User: The target is a phage gp6-like head-tail connector protein from Lactobacillales.

Target sequence: MAEEQVNLLNAKMLLDELHVDESPEELATIKSLINDASVIIRGSIRDNLSEEDVLKTAGNLFNRLISALATQMYYDRTLSTGYSAGVQIMLNQLRAKVLGGQDETI

Starting antibody Fv, numbered sequentially along each chain: VH: QVQLVQSGAEVKKPGSSVKVSCKASGYTFRDYLIHWVRQAPGQGLEWMGIIEPKLGLTYYNQRFKGRVTITADESTSTAYMELSSLRSEDTAVYYCARTDADDPAFDYWGQGTLVTVSS VL: DIVMTQTPLSLSVTPGQPASISCRSSQSLVYAGVETELHWYLQKPGQSPQLLIYKVSNRASGVPDRFSGSGSGTDFTLKISRVEAEDVGVYYCMQNRFDNVTFGQGTKLEIK

The two are predicted to dock like this:
Amino acid sequence: MAEEQVNLLNAKMLLDELHVDESPEELATIKSLINDASVIIRGSIRDNLSEEDVLKTAGNLFNRLISALATQMYYDRTLSTGYSAGVQIMLNQLRAKVLGGQDETI
Amino acid sequence: QVQLVQSGAEVKKPGSSVKVSCKASGYTFRDYLIHWVRQAPGQGLEWMGIIEPKLGLTYYNQRFKGRVTITADESTSTAYMELSSLRSEDTAVYYCARTDADDPAFDYWGQGTLVTVSS
Amino acid sequence: DIVMTQTPLSLSVTPGQPASISCRSSQSLVYAGVETELHWYLQKPGQSPQLLIYKVSNRASGVPDRFSGSGSGTDFTLKISRVEAEDVGVYYCMQNRFDNVTFGQGTKLEIK
Repeated sequence: MAEEQVNLLNAKMLLDELHVDESPEELATIKSLINDASVIIRGSIRDNLSEEDVLKTAGNLFNRLISALATQMYYDRTLSTGYSAGVQIMLNQLRAKVLGGQDETI
Repeated sequence: QVQLVQSGAEVKKPGSSVKVSCKASGYTFRDYLIHWVRQAPGQGLEWMGIIEPKLGLTYYNQRFKGRVTITADESTSTAYMELSSLRSEDTAVYYCARTDADDPAFDYWGQGTLVTVSS
Repeated sequence: DIVMTQTPLSLSVTPGQPASISCRSSQSLVYAGVETELHWYLQKPGQSPQLLIYKVSNRASGVPDRFSGSGSGTDFTLKISRVEAEDVGVYYCMQNRFDNVTFGQGTKLEIK
């Protein structure tokens, strides 16, 4: 099957999913959390991993992971409860896809 | 051609355990997730849990109250589901199913394993 | 848990006529514009479930174009433009959040 091009998730749509009344302040917060989640996820895989490359490799998975992490950070800025099982599974699978079939050992 | 082949039907007594196998072929086993789903006679589908085979990460439907254990053996490309403390209500067909984390539909299913729990 | 509710639970259709099955979720399935992980399966009599439609509207390989899916948010629909005898079975919708997977109750389709 042809692989689809995926853009980074939309901050307006995440704000709507959270049922937060739109304001310039809330939208800016959501945009910041999306960027923070992207940086955290990419940094946990490899230094200097570009957002564009991850989107091309496994964009749907990446965006689901960002959505889950940004949502958690919206309600728990310090991530005091750690990652959920779903987030851990998604992150491990994203790491495997990005590292291109290497056996994932460092 | 992707294939999931499950172990044969079993008859069990209440209070015992059953372990069902799911042997995968036609793809790189460690790169996909395996779910377990059951279907009681004449009933719908019930999700039991998931395993990520590479690191053995699992998550279970809480409705089973810790009675289910899912494992995987990469060397044989086989996933296992063990259900303990069996009750008559556990009589069902048990399925394994594969999913890709980037596209998480259940694209391939095993043929199912009937487990009958009776005295 | 996200509850998936299908209607109707049973359908009896004359060959060549359309059929429509509704699936509703107790929560939105939208992840900020990410593809919605709402999938449809057909279980033919005596068989394992098979993937029919994935991510709301995409037909799985080998699925005839008389099958279509649509919907957004909490409300999803599977349509069959002209029902054939081979379409008999139970249809299930499913949502998948890896650590939270739920199915609708199923819709049994029969031929009149």

Model: All structures and binding effects here are computed predictions, not measurements.

User: The first step is L to V at position 57 of VH, where leucine rests against target Q88. Does this variant bind more tightly than the starting design?

Model: No, predicted binding is essentially unchanged. Valine keeps target Q88 and adds I89, while VL A32 loses target L14. A shorter hydrophobic side chain seems to serve equally well. The starting design remains the reference, the best so far.

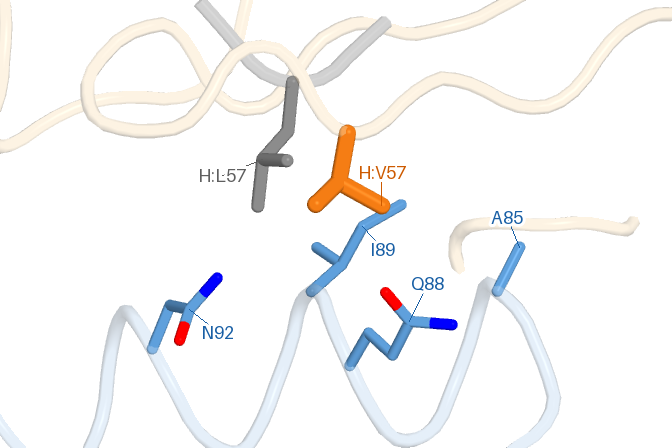
L to V at VH position 57, with the old side chain gray, the new one orange, and target A85, Q88, I89 and N92 blue. These views use one predicted model apiece and draw its polar contacts as dashes; some don't hold up in repeat predictions, and the text doesn't count them.

User: VL D99 touches target G86 and hydrogen-bonds to its backbone. Does D to S at position 99 give a tighter hold?

Model: Seemingly not; the predicted grip loosens sharply. No reliable bound arrangement emerges, so the cause is uncertain, but serine may be too short to keep that hydrogen bond.

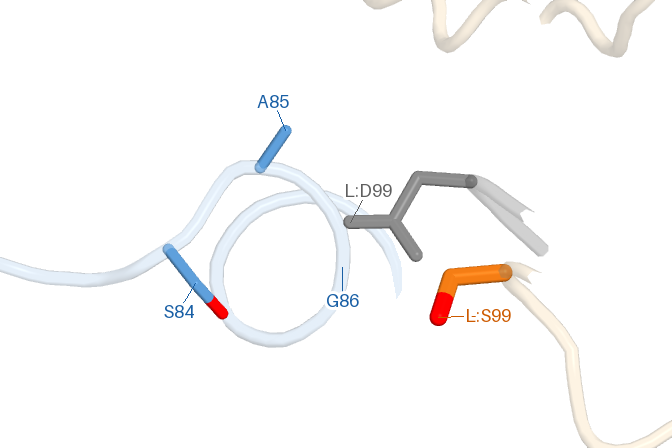
D to S at VL position 99, beside target S84, A85 and G86.

User: VH P104, in CDR-H3, only grazes target N60 and R64. Tell me whether P to L at position 104 gains or loses affinity.

Model: It gains predicted affinity and becomes the reference. Leucine settles against target R64, probably covering the hydrocarbon part of the arginine better than proline can. Elsewhere, contacts form with target I89, E17 and N60, while some packing against L14 and G86 is lost.

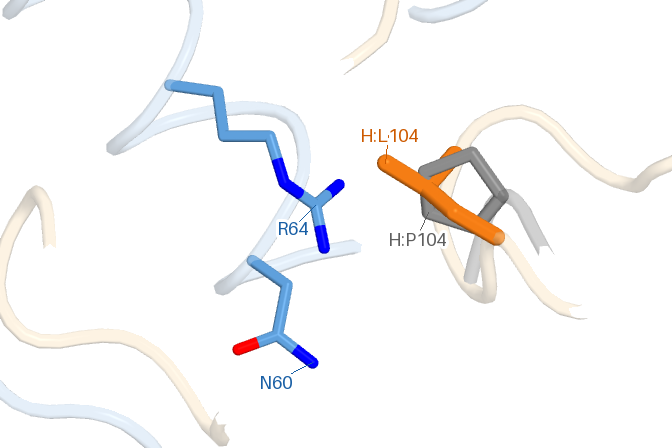
P to L at VH position 104, near target N60 and R64.

User: VH A101 sits against target L61 and Q93, and its backbone hydrogen-bonds to target R64. Does A to M at position 101 tighten binding?

Model: No; predicted binding is far weaker, and the antibody cannot be placed with confidence. Methionine plausibly needs more room than these helical residues leave.

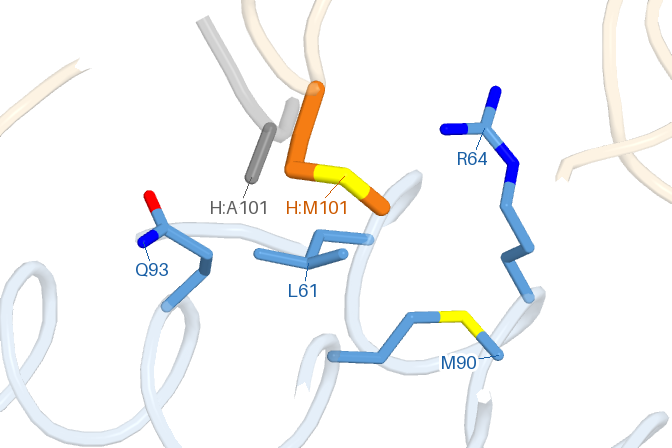
A to M at VH position 101, among target L61, R64, M90 and Q93.

User: VH L55, in CDR-H2, leans on target N92. Does the antibody hold on more tightly with L to N at position 55?

Model: Seemingly not; its modelled grip is much looser. Asparagine hardly reaches target N92, VH E52 stops packing against target Q93, and hydrogen bonds to target N60 and E17 disappear. Leucine's nonpolar bulk may help seat the wider interface, even against a polar partner.

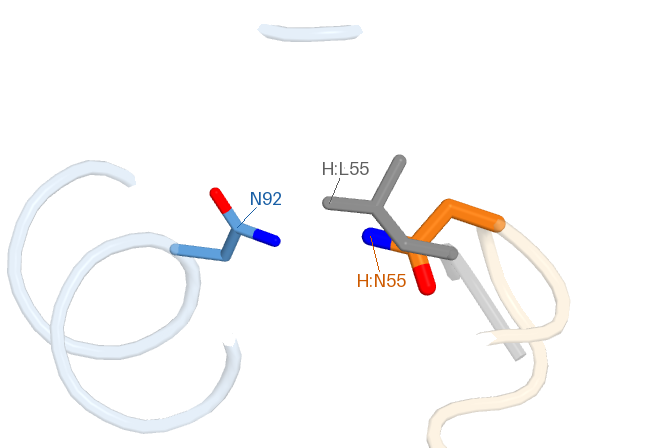
L to N at VH position 55, beside target N92.

User: VH D31, in CDR-H1, brushes target Q93, A96 and G101. Does D to S at position 31 gain or lose affinity?

Model: Neither; expected affinity is about the same, so the reference stays. Serine still skims target Q93 and A96, suggesting a peripheral position whose charge matters little. VH Y59 picks up target G86 and I89 without evident benefit.

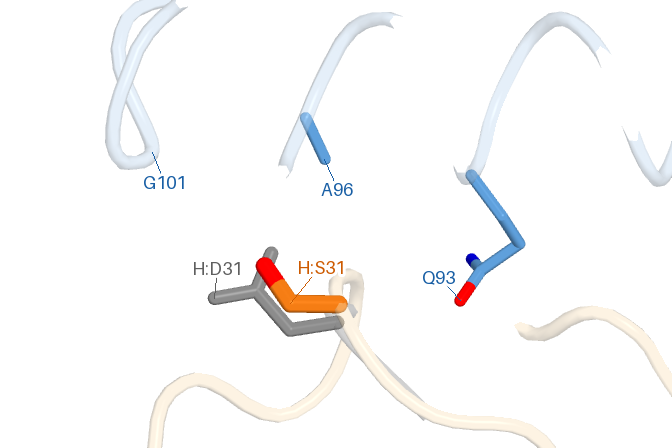
D to S at VH position 31, near target Q93, A96 and G101.

User: VL E37, in CDR-L1, lies against target R64 and forms a salt bridge with it. Is binding tighter with E to Y at position 37?

Model: No; computed binding is much weaker, with no dependable placement on the target. Tyrosine is neutral and bulkier, so losing the charge pair is a likely cause, perhaps along with crowding.

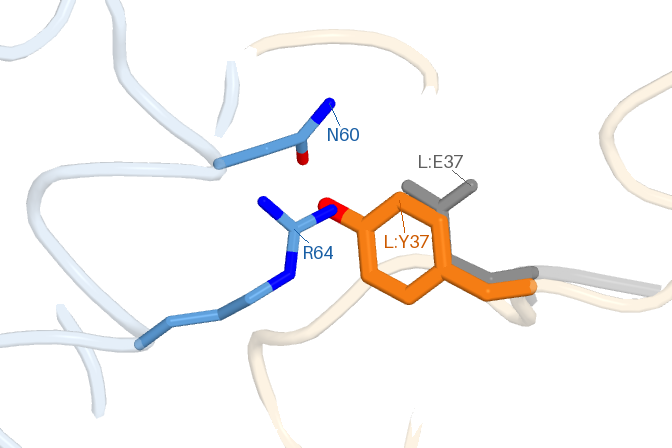
E to Y at VL position 37, with the variant laid onto the earlier design's pose near target N60 and R64.

User: Back to VH A101, which contacts target L61, Q93 and R64. Does A to L at position 101 strengthen the hold?

Model: Seemingly not; the predicted hold weakens greatly. As with methionine, the bound structure is uncertain. Both substitutions are hydrophobic, which points to size as the difficulty.

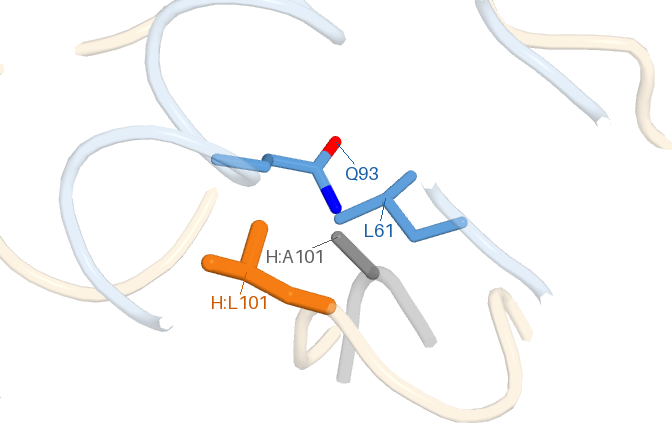
A to L at VH position 101, beside target L61 and Q93.

User: In the reference, VH L57 touches target Q88 and I89. Tell me whether L to F at position 57 raises or lowers affinity.

Model: Neither; predicted affinity is similar, and leucine stays. The ring keeps both contacts and reaches target A85, while VL G33 and F98 gain contacts with target N63 and R64, respectively. Given the valine result, this spot appears to accept hydrophobic side chains of various sizes.

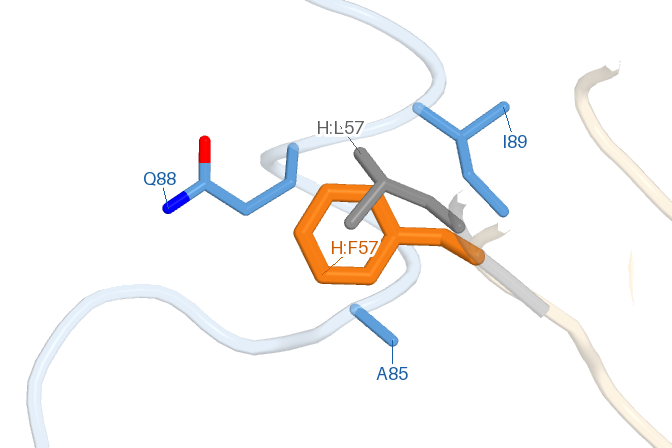
L to F at VH position 57, near target A85, Q88 and I89.

User: VH K54 makes only glancing contact with target N92 and D103. Does the variant with K to G at position 54 bind more tightly?

Model: Yes, it is predicted to bind more tightly, and it becomes the reference. Glycine only grazes target N92, and VL F98 gains contact with target G86. These contacts explain little; glycine may let CDR-H2 adopt a more comfortable shape.

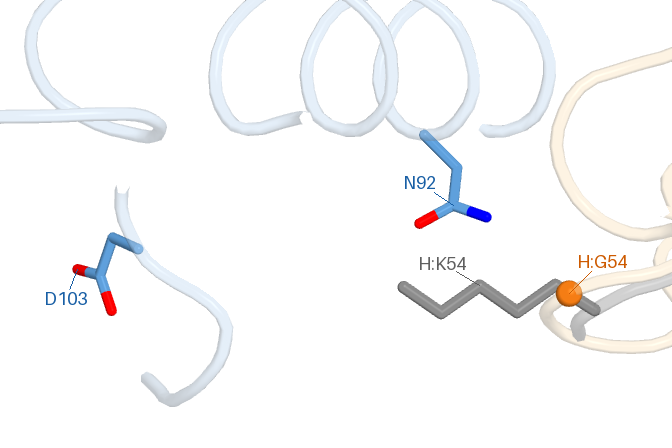
K to G at VH position 54, near target N92 and D103.

User: VL A32, in CDR-L1, nestles against target L9 and M13. Does A to S at position 32 tighten the grip?

Model: Seemingly not; the modelled grip stays similar, and the reference is unchanged. Serine trades those contacts for hydrogen bonds to target E17 and S67, with mixed gains and losses elsewhere. The new bonds may just offset the lost packing and the cost of taking a hydroxyl out of water.

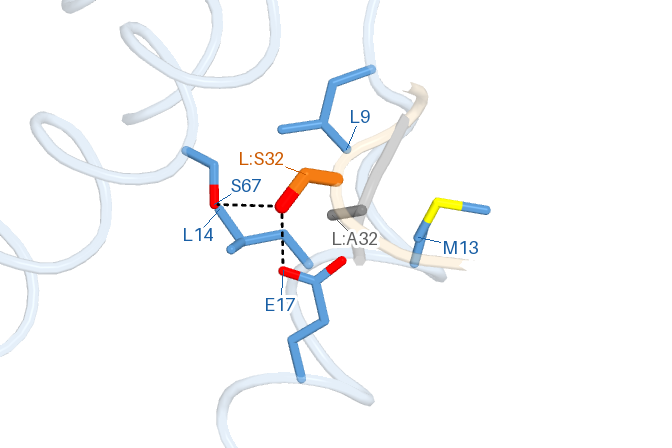
A to S at VL position 32, among target L9, M13, L14, E17 and S67.

User: VL V34 fits against target N60, N63 and R64. Is affinity gained or lost with V to Y at position 34?

Model: A great deal of predicted affinity is lost. The antibody sits differently, and tyrosine finds no lasting partner. Its ring is probably too large for valine's place against the helix.

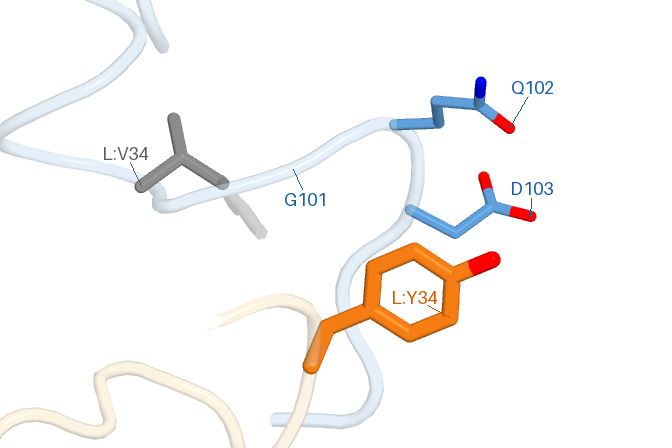
V to Y at VL position 34, with the old binder laid onto the new pose near target G101, Q102 and D103.

User: In the current reference, VH A101 touches target L61 and Q93. Does A to L at position 101 tighten binding in this background?

Model: No; predicted binding is weaker, though the drop is smaller than before. Leucine now contacts target L61, I89, M90 and Q93, with a backbone hydrogen bond to R64, while VH E52 loses its packing against target N92. Fitting the extra bulk may cost more than the added contacts repay.

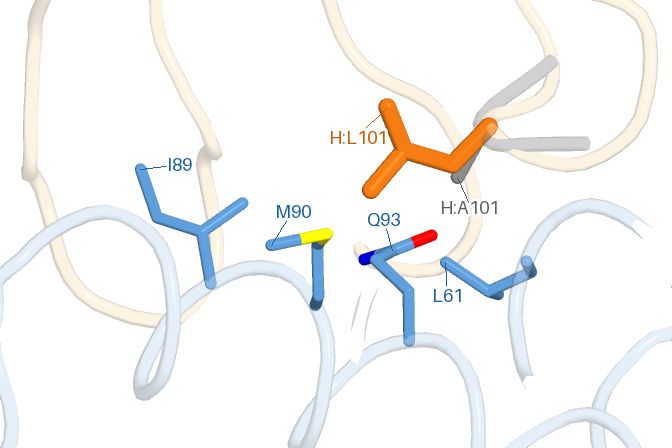
A to L at VH position 101, among target L61, I89, M90 and Q93.

User: VL A32 still rests on target L9 and M13. Does A to R at position 32 give a firmer hold?

Model: Seemingly not; the computed hold is far looser. The antibody shifts, arginine makes no stable contact, and VL V34 loses target N60 and R64. A long, positive side chain may fit poorly beside this nonpolar patch and the target's own R64.

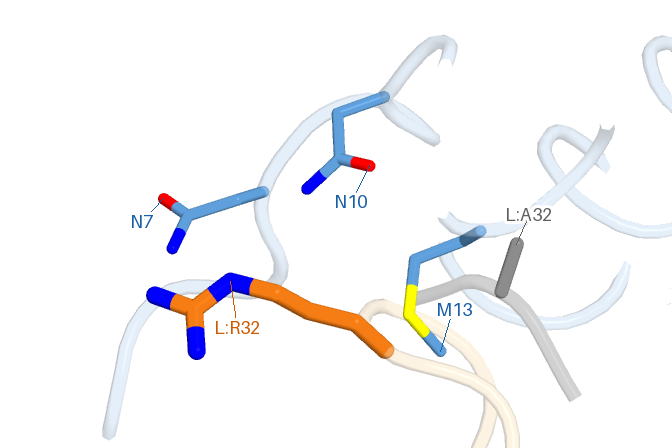
A to R at VL position 32, with the old binder laid onto the new pose near target N7, N10 and M13.

User: For that same VL alanine against target L9 and M13, tell me whether A to I at position 32 gains or loses affinity.

Model: It gains predicted affinity and becomes the reference. Isoleucine keeps target L9 and exchanges M13 for E17, R64 and S67. VH L55 and D102 add contacts, while VL V34 and F98 lose some. A branched, uncharged side chain seems to fill this space better than alanine or serine, without arginine's length and charge.

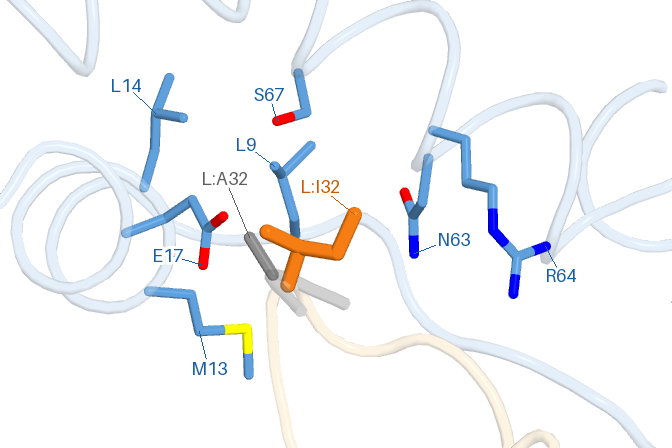
A to I at VL position 32, among target L9, M13, E17, R64 and S67.

User: Which design ranks best overall?

Model: The one combining P to L at VH position 104, K to G at VH position 54 and A to I at VL position 32. It is predicted to bind far better than the start, with a confidently modelled interface.

Its sequence: VH: QVQLVQSGAEVKKPGSSVKVSCKASGYTFRDYLIHWVRQAPGQGLEWMGIIEPGLGLTYYNQRFKGRVTITADESTSTAYMELSSLRSEDTAVYYCARTDADDLAFDYWGQGTLVTVSS VL: DIVMTQTPLSLSVTPGQPASISCRSSQSLVYIGVETELHWYLQKPGQSPQLLIYKVSNRASGVPDRFSGSGSGTDFTLKISRVEAEDVGVYYCMQNRFDNVTFGQGTKLEIK

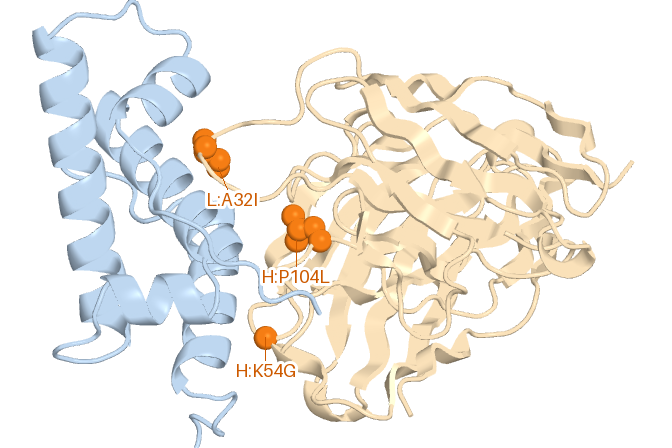
The whole final complex, with the target pale blue, the binder pale orange and side chains that differ from the start as orange spheres.

User: What does this target want from a binder?

Model: The predictions favor surrounding target R64 with an acidic partner, VL E37, and aliphatic side chains, VH L104 and VL I32 and V34. They favor a small residue at VH 101 against target L61 and Q93, and leucine at VH 55 against target N92. VH E52, D100 and D102 supply modelled polar contacts, though no substitution tests them.

Glycine is preferred to lysine at VH 54, and aspartate to serine at VL 99, although the final contacts explain neither well. VH 57 accepts valine, leucine or phenylalanine, and VH 31 can do without its charge.

The predictions argue against bulk at VH 101 or VL 34, arginine at VL 32, asparagine at VH 55, and trading the salt bridge at VL 37 for an aromatic ring.